Editing a minibinder against a leucine rich repeat variant

Target, a leucine rich repeat variant from Gammaproteobacteria (possibly one domain of it): MIHSAKEFIRLRGSSEPDDYMRAGTEEAPLDVWMEVIEKNKDMRVWVARNRAIPTEIIRKLAYDNDDLVRHAIASKYPLEEELYILFSKDPDEGVRNRIACNKRTPSYILKEMADSDSSDYIKENALEKYNERLRKEHSK

Starting binder, 81 residues: SKEIYEKLREYMKQSPIVDYEEEIKYLDTYYLKYGKDEEFQKILEKMVEVFETEDEETAAIEIEKLWNELDNLAVAISKQQ

Computed backbone of the complex, before any changes:
Amino acid sequence: MIHSAKEFIRLRGSSEPDDYMRAGTEEAPLDVWMEVIEKNKDMRVWVARNRAIPTEIIRKLAYDNDDLVRHAIASKYPLEEELYILFSKDPDEGVRNRIACNKRTPSYILKEMADSDSSDYIKENALEKYNERLRKEHSK
Amino acid sequence: SKEIYEKLREYMKQSPIVDYEEEIKYLDTYYLKYGKDEEFQKILEKMVEVFETEDEETAAIEIEKLWNELDNLAVAISKQQ
Repeated sequence: MIHSAKEFIRLRGSSEPDDYMRAGTEEAPLDVWMEVIEKNKDMRVWVARNRAIPTEIIRKLAYDNDDLVRHAIASKYPLEEELYILFSKDPDEGVRNRIACNKRTPSYILKEMADSDSSDYIKENALEKYNERLRKEHSK
Repeated sequence: SKEIYEKLREYMKQSPIVDYEEEIKYLDTYYLKYGKDEEFQKILEKMVEVFETEDEETAAIEIEKLWNELDNLAVAISKQQ
């Protein structure tokens, strides 16, 4: 467990794989995550990348102004359905592409993206993922 | 180049030492956004070289370090916008 914002920042900034792996995987108290977000804004992407952040932090960072922060949240599953919808309409195509690749994105959202996304690349990717879901359903 | 990106994707998919599902989430986005950046391309080339020339134990350590460099580069480029 990470016990302070200073410890998190030290671990993430370390050149040692064991240290930045800890920063990406260990849990911390809610107030530690909040302190990093509020007082160390450049570190918000690394908070979002952590696999153990609680739901409160996921919801907060899902609306972050930084597209890499939102991308890191869009990589997580399961997410609340509202967040899948939110990310499918994100202004950043990297975030939209990430949610199209998310294992738990509902099929109807993939279909909508395949039909209407402004990016041809994302339309093609979303269609591929939608069709993969259909094939698994039919077990051919 | 696109060739280097595609080779790296395939090596990551086949490697037992890489968390392919987690790392591919970021590789595709980084390539989409930063694939033309000269330093980004150099890091991808180094990763391919490691997969082609090192044993699995050495490759695991070196790929982890290169991936960390790629992540840091992506964040640094993002801040310049």

The site is mostly helical. The binder's helix 2 lies against target Arg49, His71, Ser75, Gly94 and Arg98, with salt bridges to Asp67, Asp92 and Lys103. Its helix 4 runs from target Pro17, Tyr20 and Arg12 across Trp46, Arg49 and Val45 to Leu68 and Asp42. All structures and changes in binding here come from computation, not experiment. Each candidate edits the best binder so far, called the reference, and is compared with it.

1. N68A, D71Y and V75Y together have a strongly negative predicted effect. In the reference, binder Asn68 hydrogen bonds to target Arg12, Asp71 pairs with target Arg49, and Val75 rests on target Val45 and Trp46. The edits take a partner from each arginine and add two bulky rings. Either could hurt, but the model cannot place this candidate reliably, so the new contacts are unknown.

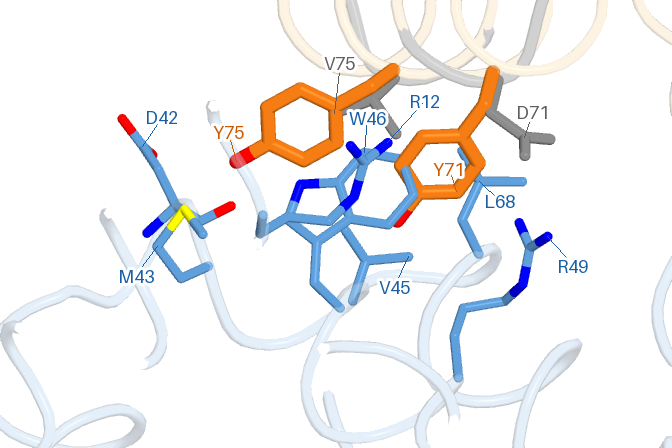
V75Y and D71Y laid onto the reference pose near target Val45, Trp46 and Arg49, with old side chains gray, new ones orange and target residues blue. These views use one predicted model apiece and draw its polar contacts as dashes; some don't hold up in repeat predictions, and the text doesn't count them.

2. D19Y, Y30L and K79I are predicted to destabilize the complex greatly. Binder Asp19, in a loop, only grazes target Arg51, whereas Tyr30 hydrogen bonds to target Arg49 and Lys79 forms a salt bridge with target Asp42. No dependable pose emerges, but leucine and isoleucine can make neither polar link, which is a plausible cause.

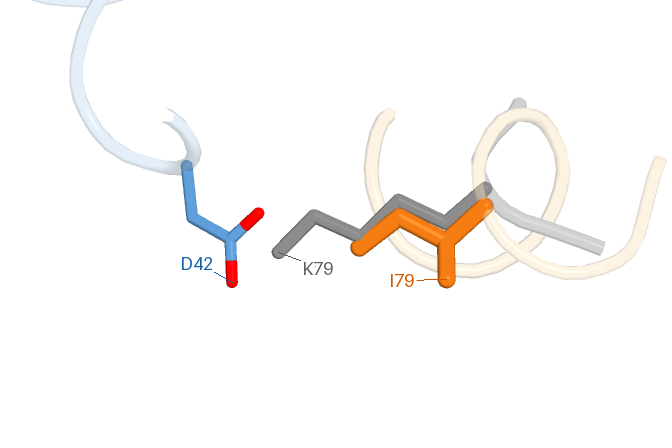
K79I laid onto the reference pose beside target Asp42.

3. With E22Y, Y26R and K33R, the binder is far less likely to bind, by the model, and its placement is uncertain. Binder Glu22 is peripheral in the reference, while Lys33 bridges target Asp67 and Asp92. Binder Tyr26 hydrogen bonds to target Arg49 and lies against it and His71. An arginine at 26 might repel Arg49, though the edits cannot be separated.

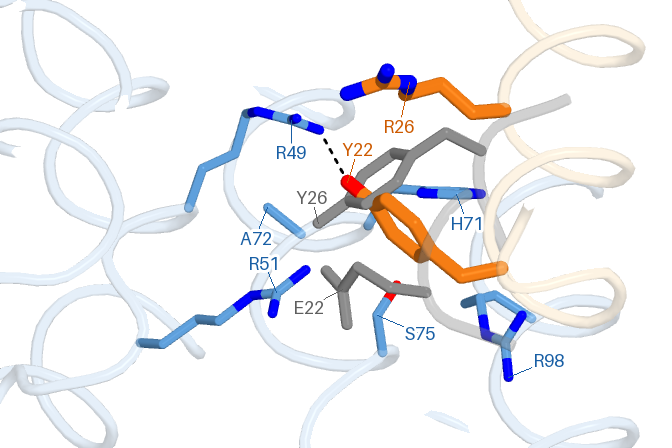
Y26R and E22Y with target Arg49, Arg51 and His71.

4. For Y30W and D71I, the predicted effect is large and negative. Both original side chains engage target Arg49, one by a hydrogen bond and the other by a salt bridge. Neither replacement has a side-chain oxygen to offer it, so the arginine is probably left short of partners, although there is no reliable structure to check.

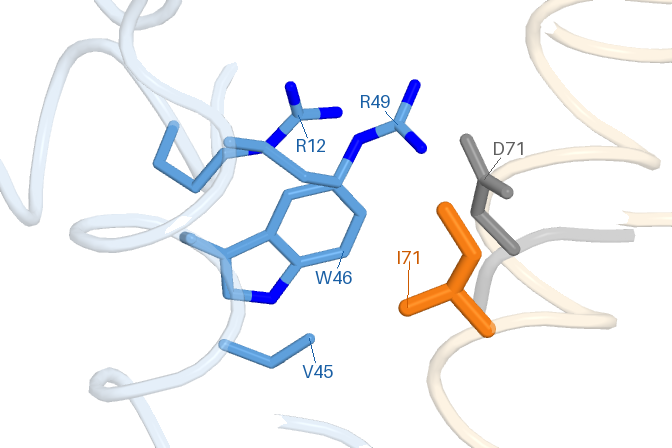
D71I with target Arg12, Val45, Trp46 and Arg49.

5. D19L and Y30M make binding much less likely, by the model, which settles on no clear pose. Since binder Asp19 hardly reaches the target, suspicion falls on losing the bond from Tyr30 to target Arg49. An effect of Leu19 on the binder's own loop remains possible.

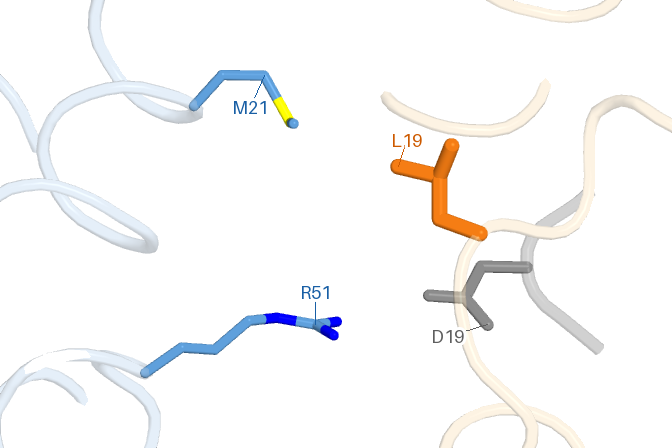
D19L with target Met21 and Arg51.

6. E22L, Y26W and E64L are predicted to destabilize the complex. Binder Leu22 stays at the fringe, and Leu64 covers target Pro17, Tyr20 and Met21, where glutamate met only Tyr20. Binder Trp26 spreads onto target Leu68 and Ala72 but lacks tyrosine's hydrogen bond to Arg49, and binder Ser78 comes off Leu68. The added nonpolar contact apparently does not repay those losses.

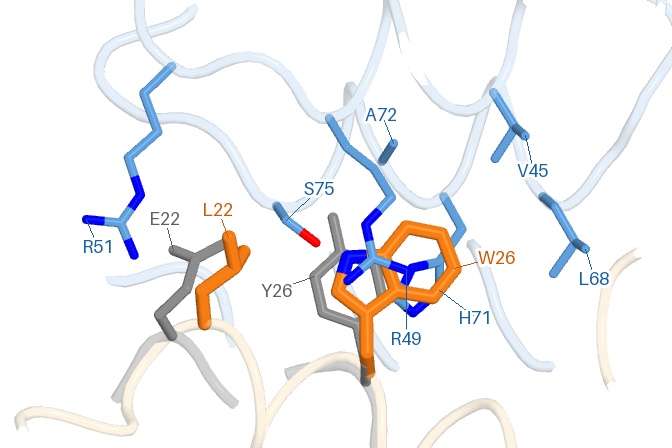
Y26W and E22L with target Arg49, Arg51, Leu68, His71 and Ala72.

7. T29E, A74L and K79S have a negative predicted effect. Binder Glu29 keeps threonine's hydrogen bond to target His71 and adds one to Asn97, while position 74 still only brushes target Leu68. However, Ser79 gives up the salt bridge to target Asp42, and the unedited binder Tyr26 loses its bond to target Arg49. These losses may outweigh the new bond.

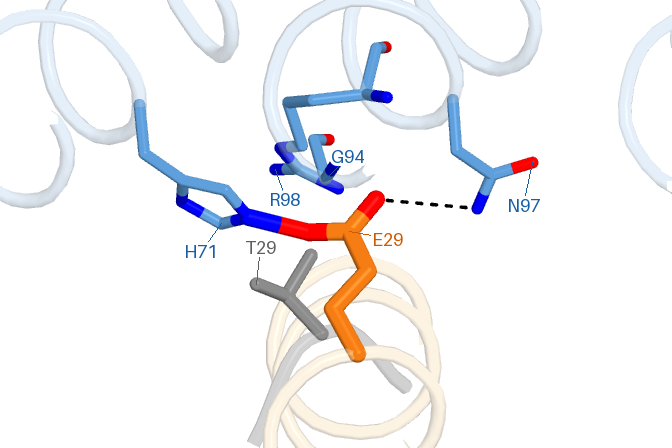
T29E with target His71, Gly94, Asn97 and Arg98.

8. Y30W with K79E is predicted to destabilize the complex severely, leaving no trustworthy pose. The binder again loses the Tyr30 hydroxyl that serves target Arg49. It also presents an acid where lysine paired with target Asp42, which would be expected to turn attraction into repulsion.

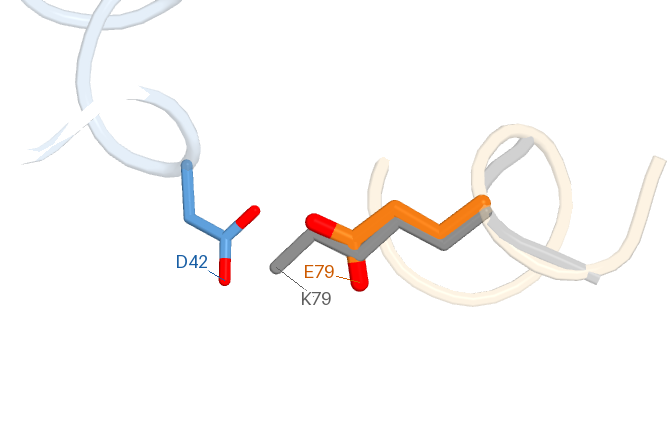
K79E overlaid on the reference pose next to target Asp42.

9. The candidate carrying Y34F, N72D and S78Q is far less likely to bind, by the model. In the reference, binder Asn72 hydrogen bonds to target Arg12, and Ser78 sits against target Leu68, which binder Tyr34 scarcely reaches. Aspartate near an arginine looks reasonable on paper, and with the binder's position unresolved, the contacts do not explain this result.

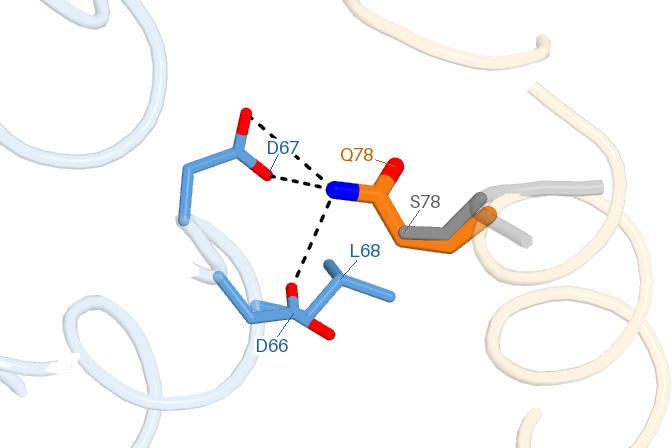
S78Q with target Asp66, Asp67 and Leu68.

10. For T29H, Y34L and K65R, the predicted effect is about neutral. Binder His29 stays against target His71 and Gly94 but hydrogen bonds to Asp67 instead of His71. Binder Arg65 meets target Pro17 as lysine did. Leu34 makes no lasting contact, while binder Tyr30 settles onto target Leu68. This looks like an even trade, and the edits are not kept.

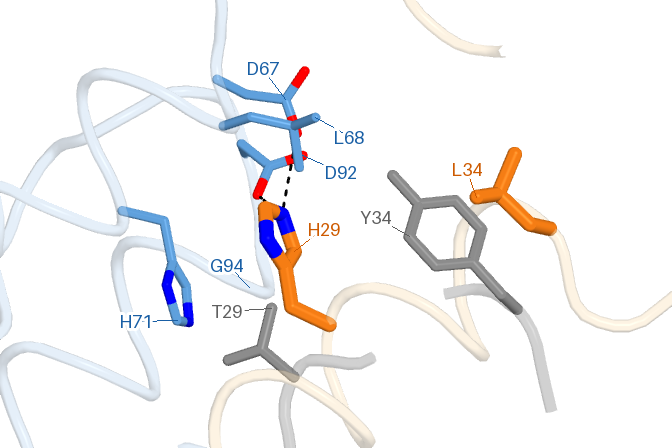
T29H and Y34L with target Asp67, Leu68, His71 and Gly94.

11. D19T, E64K and S78T leave predicted binding roughly unchanged, so the starting design remains the reference. Binder Thr19 has no steady contact, Thr78 keeps serine's contact with target Leu68, and Lys64 shifts from target Tyr20 to Pro17 and Met21. That a charge reversal is tolerated suggests this largely nonpolar patch has little need for the acid at 64.

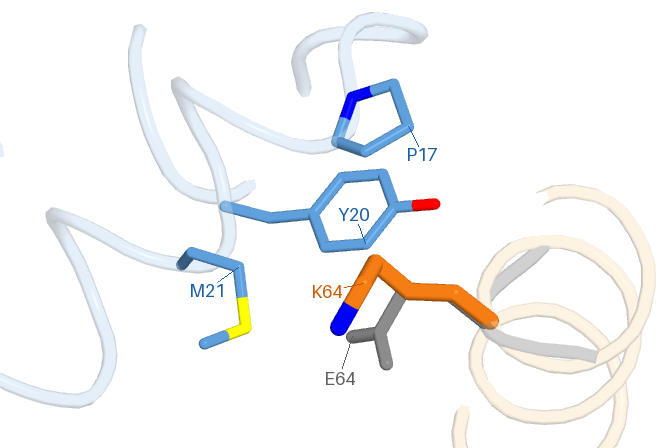
E64K with target Pro17, Tyr20 and Met21.

12. T29Y and E64L are predicted to stabilize the complex, and both pass into the new reference. Binder Tyr29 trades the hydrogen bond to target His71 for bonds to the side chain and backbone of Asp67, while its ring lies on Leu68, His71 and Gly94. Leu64 offers a hydrophobic match for target Pro17, Tyr20 and Met21, and binder Tyr30 gains contact with target Leu68. Either edit could drive the gain. E64L also appears in candidate 6, where its companions may have masked a benefit.

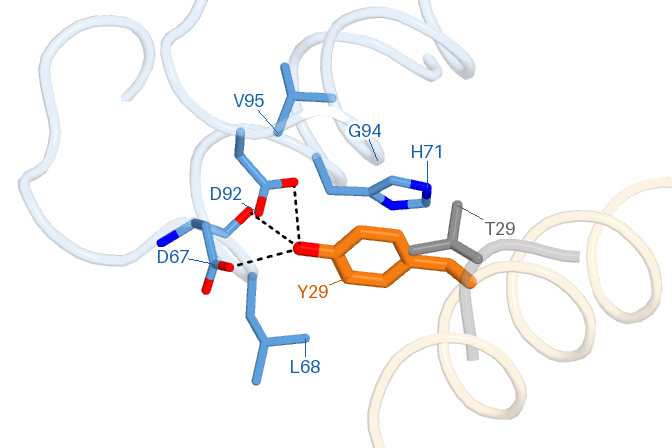
T29Y with target Asp67, Leu68, His71 and Gly94.

13. Y26E, V75L and K79T have a strongly negative predicted effect. Binder Glu26 forms a salt bridge with target Arg49 but loses the ring's packing against Arg49, His71 and Ala72. Leu75 retains valine's partners, Thr79 hardly reaches target Asp42, and binder Tyr30 leaves target Leu68. New links from binder Glu22 to target Arg98 and from binder Lys25 to the backbone of target Cys101 do not compensate. Charge pairing may be a poor substitute for the ring at 26, though the loss at 79 could matter too.

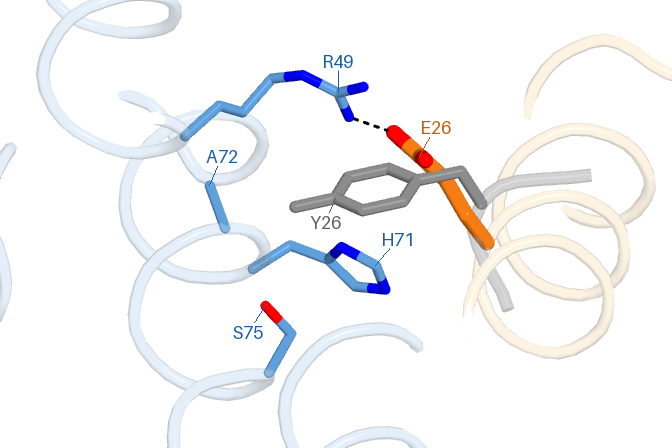
Y26E with target Arg49, His71, Ala72 and Ser75.

14. With Y26G, Y29R and D71V, binding is much less likely, by the model, and no convincing arrangement is found. The binder loses both rings that lie on target His71, plus a hydrogen bond and a salt bridge to target Arg49. Glycine may also weaken helix 2 itself, because its flexible backbone favors unfolding.

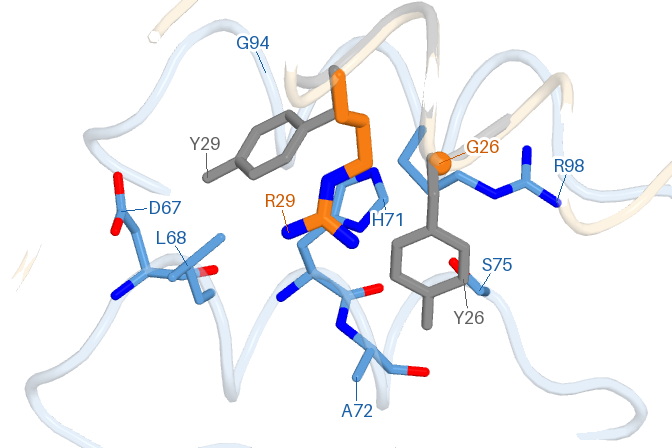
Y29R and Y26G laid onto the reference pose near target Asp67, Leu68, His71 and Ala72.

15. D71E, A74V and S78H have a positive predicted effect, and this candidate becomes the reference. Binder Glu71 preserves both the salt bridge to target Arg49 and the contact with Trp46, while Val74 remains marginal. His78 stays on target Leu68 and adds a hydrogen bond to Asp66, which the shorter serine did not make. Elsewhere, binder Tyr26 gains contact with target Ser75 and binder Tyr30 slips off Leu68. The Asp66 bond is an appealing explanation, but no candidate isolates it.

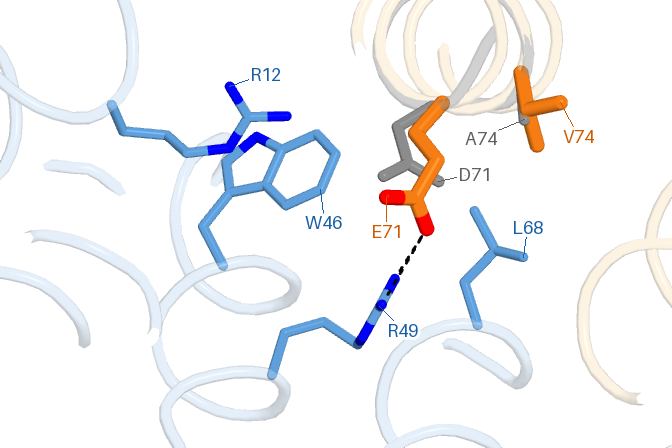
D71E and A74V with target Arg12, Trp46, Arg49 and Leu68.

16. N68S and V74L are predicted to destabilize the complex greatly. Binder Ser68 still touches target Tyr20 but loses asparagine's hydrogen bond to Arg12, and Leu74 finds no steady partner. Binder Glu71 picks up target Arg12 and Tyr20, yet Val75 loses target Val45 and Tyr26 loses target Ser75. Changes on both helices suggest that these modest edits shift how the binder sits.

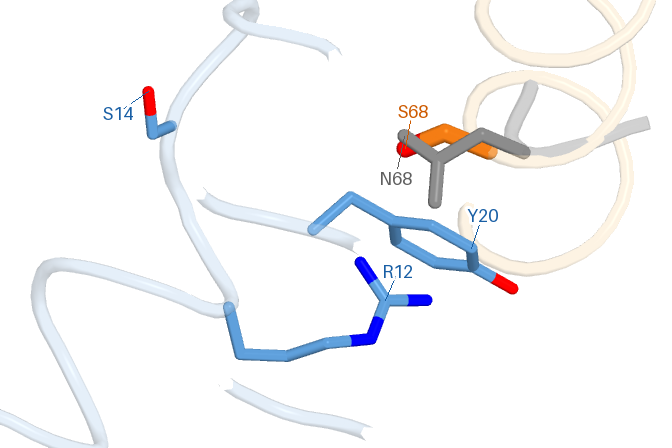
N68S with target Arg12, Ser14 and Tyr20.

17. E22Q, L64S and K79M leave the binder far less likely to bind, by the model. In the current reference, binder Glu22 forms a salt bridge with target Arg98, which neutral glutamine cannot keep. Met79 still touches target Asp42 but has no charge to pair with it, and Ser64 gives up most of leucine's contact with target Pro17 and Tyr20. All three losses may contribute.

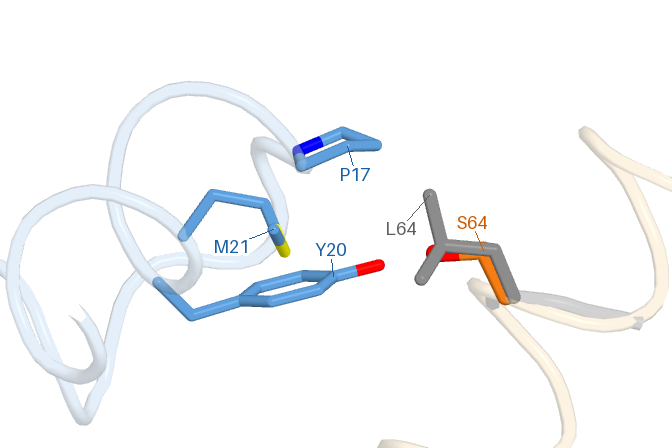
L64S with target Pro17, Tyr20 and Met21.

The best design overall is candidate 15, which carries T29Y, E64L, D71E, A74V and S78H. By the model, it is far more likely to bind than the starting design, and its interface is predicted with confidence.

Final sequence: SKEIYEKLREYMKQSPIVDYEEEIKYLDYYYLKYGKDEEFQKILEKMVEVFETEDEETAAIEILKLWNELENLVVAIHKQQ

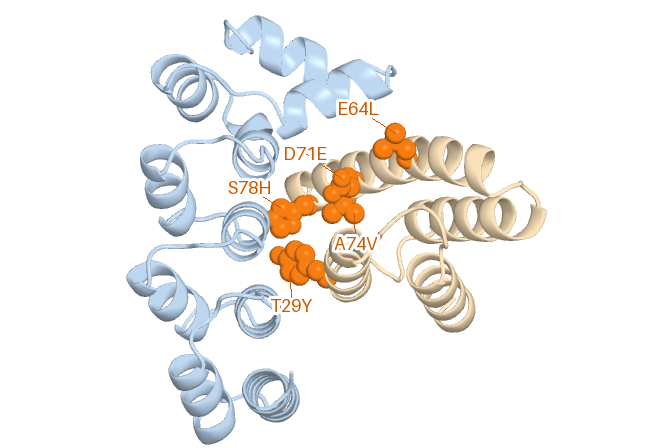
The whole final complex, with the target pale blue, the binder pale orange and side chains that differ from the start as orange spheres.

The predictions favor a binder that surrounds target Arg49 with oxygen atoms, supplied by tyrosines at 26 and 30 and an acid at 71. On helix 2 they also favor a tyrosine at 29, lying on target His71 and bonding to Asp67. Complementary charges flank these rings: binder Glu21, Glu22 and Lys33 face target Lys103, Arg98 and the Asp67/Asp92 pair, respectively.

On helix 4, the favored pattern has leucine at 64 for target Pro17 and Tyr20, asparagines at 68 and 72 for target Arg12, and valine at 75 for target Val45 and Trp46. Histidine at 78 reaches target Asp66 and Leu68, and lysine at 79 pairs with target Asp42. Binder positions 19, 34 and 65 appear more forgiving.

Because the edits always come in groups, these preferences are inferences. Still, every candidate that replaces binder Tyr26, Tyr30, Asn68 or Lys79, or removes the acid at 71, is predicted to bind less well. The predictions argue against trading those polar interactions for hydrophobic bulk, and favor adding packing or hydrogen bonds while target Arg49, Arg12 and Asp42 keep their partners.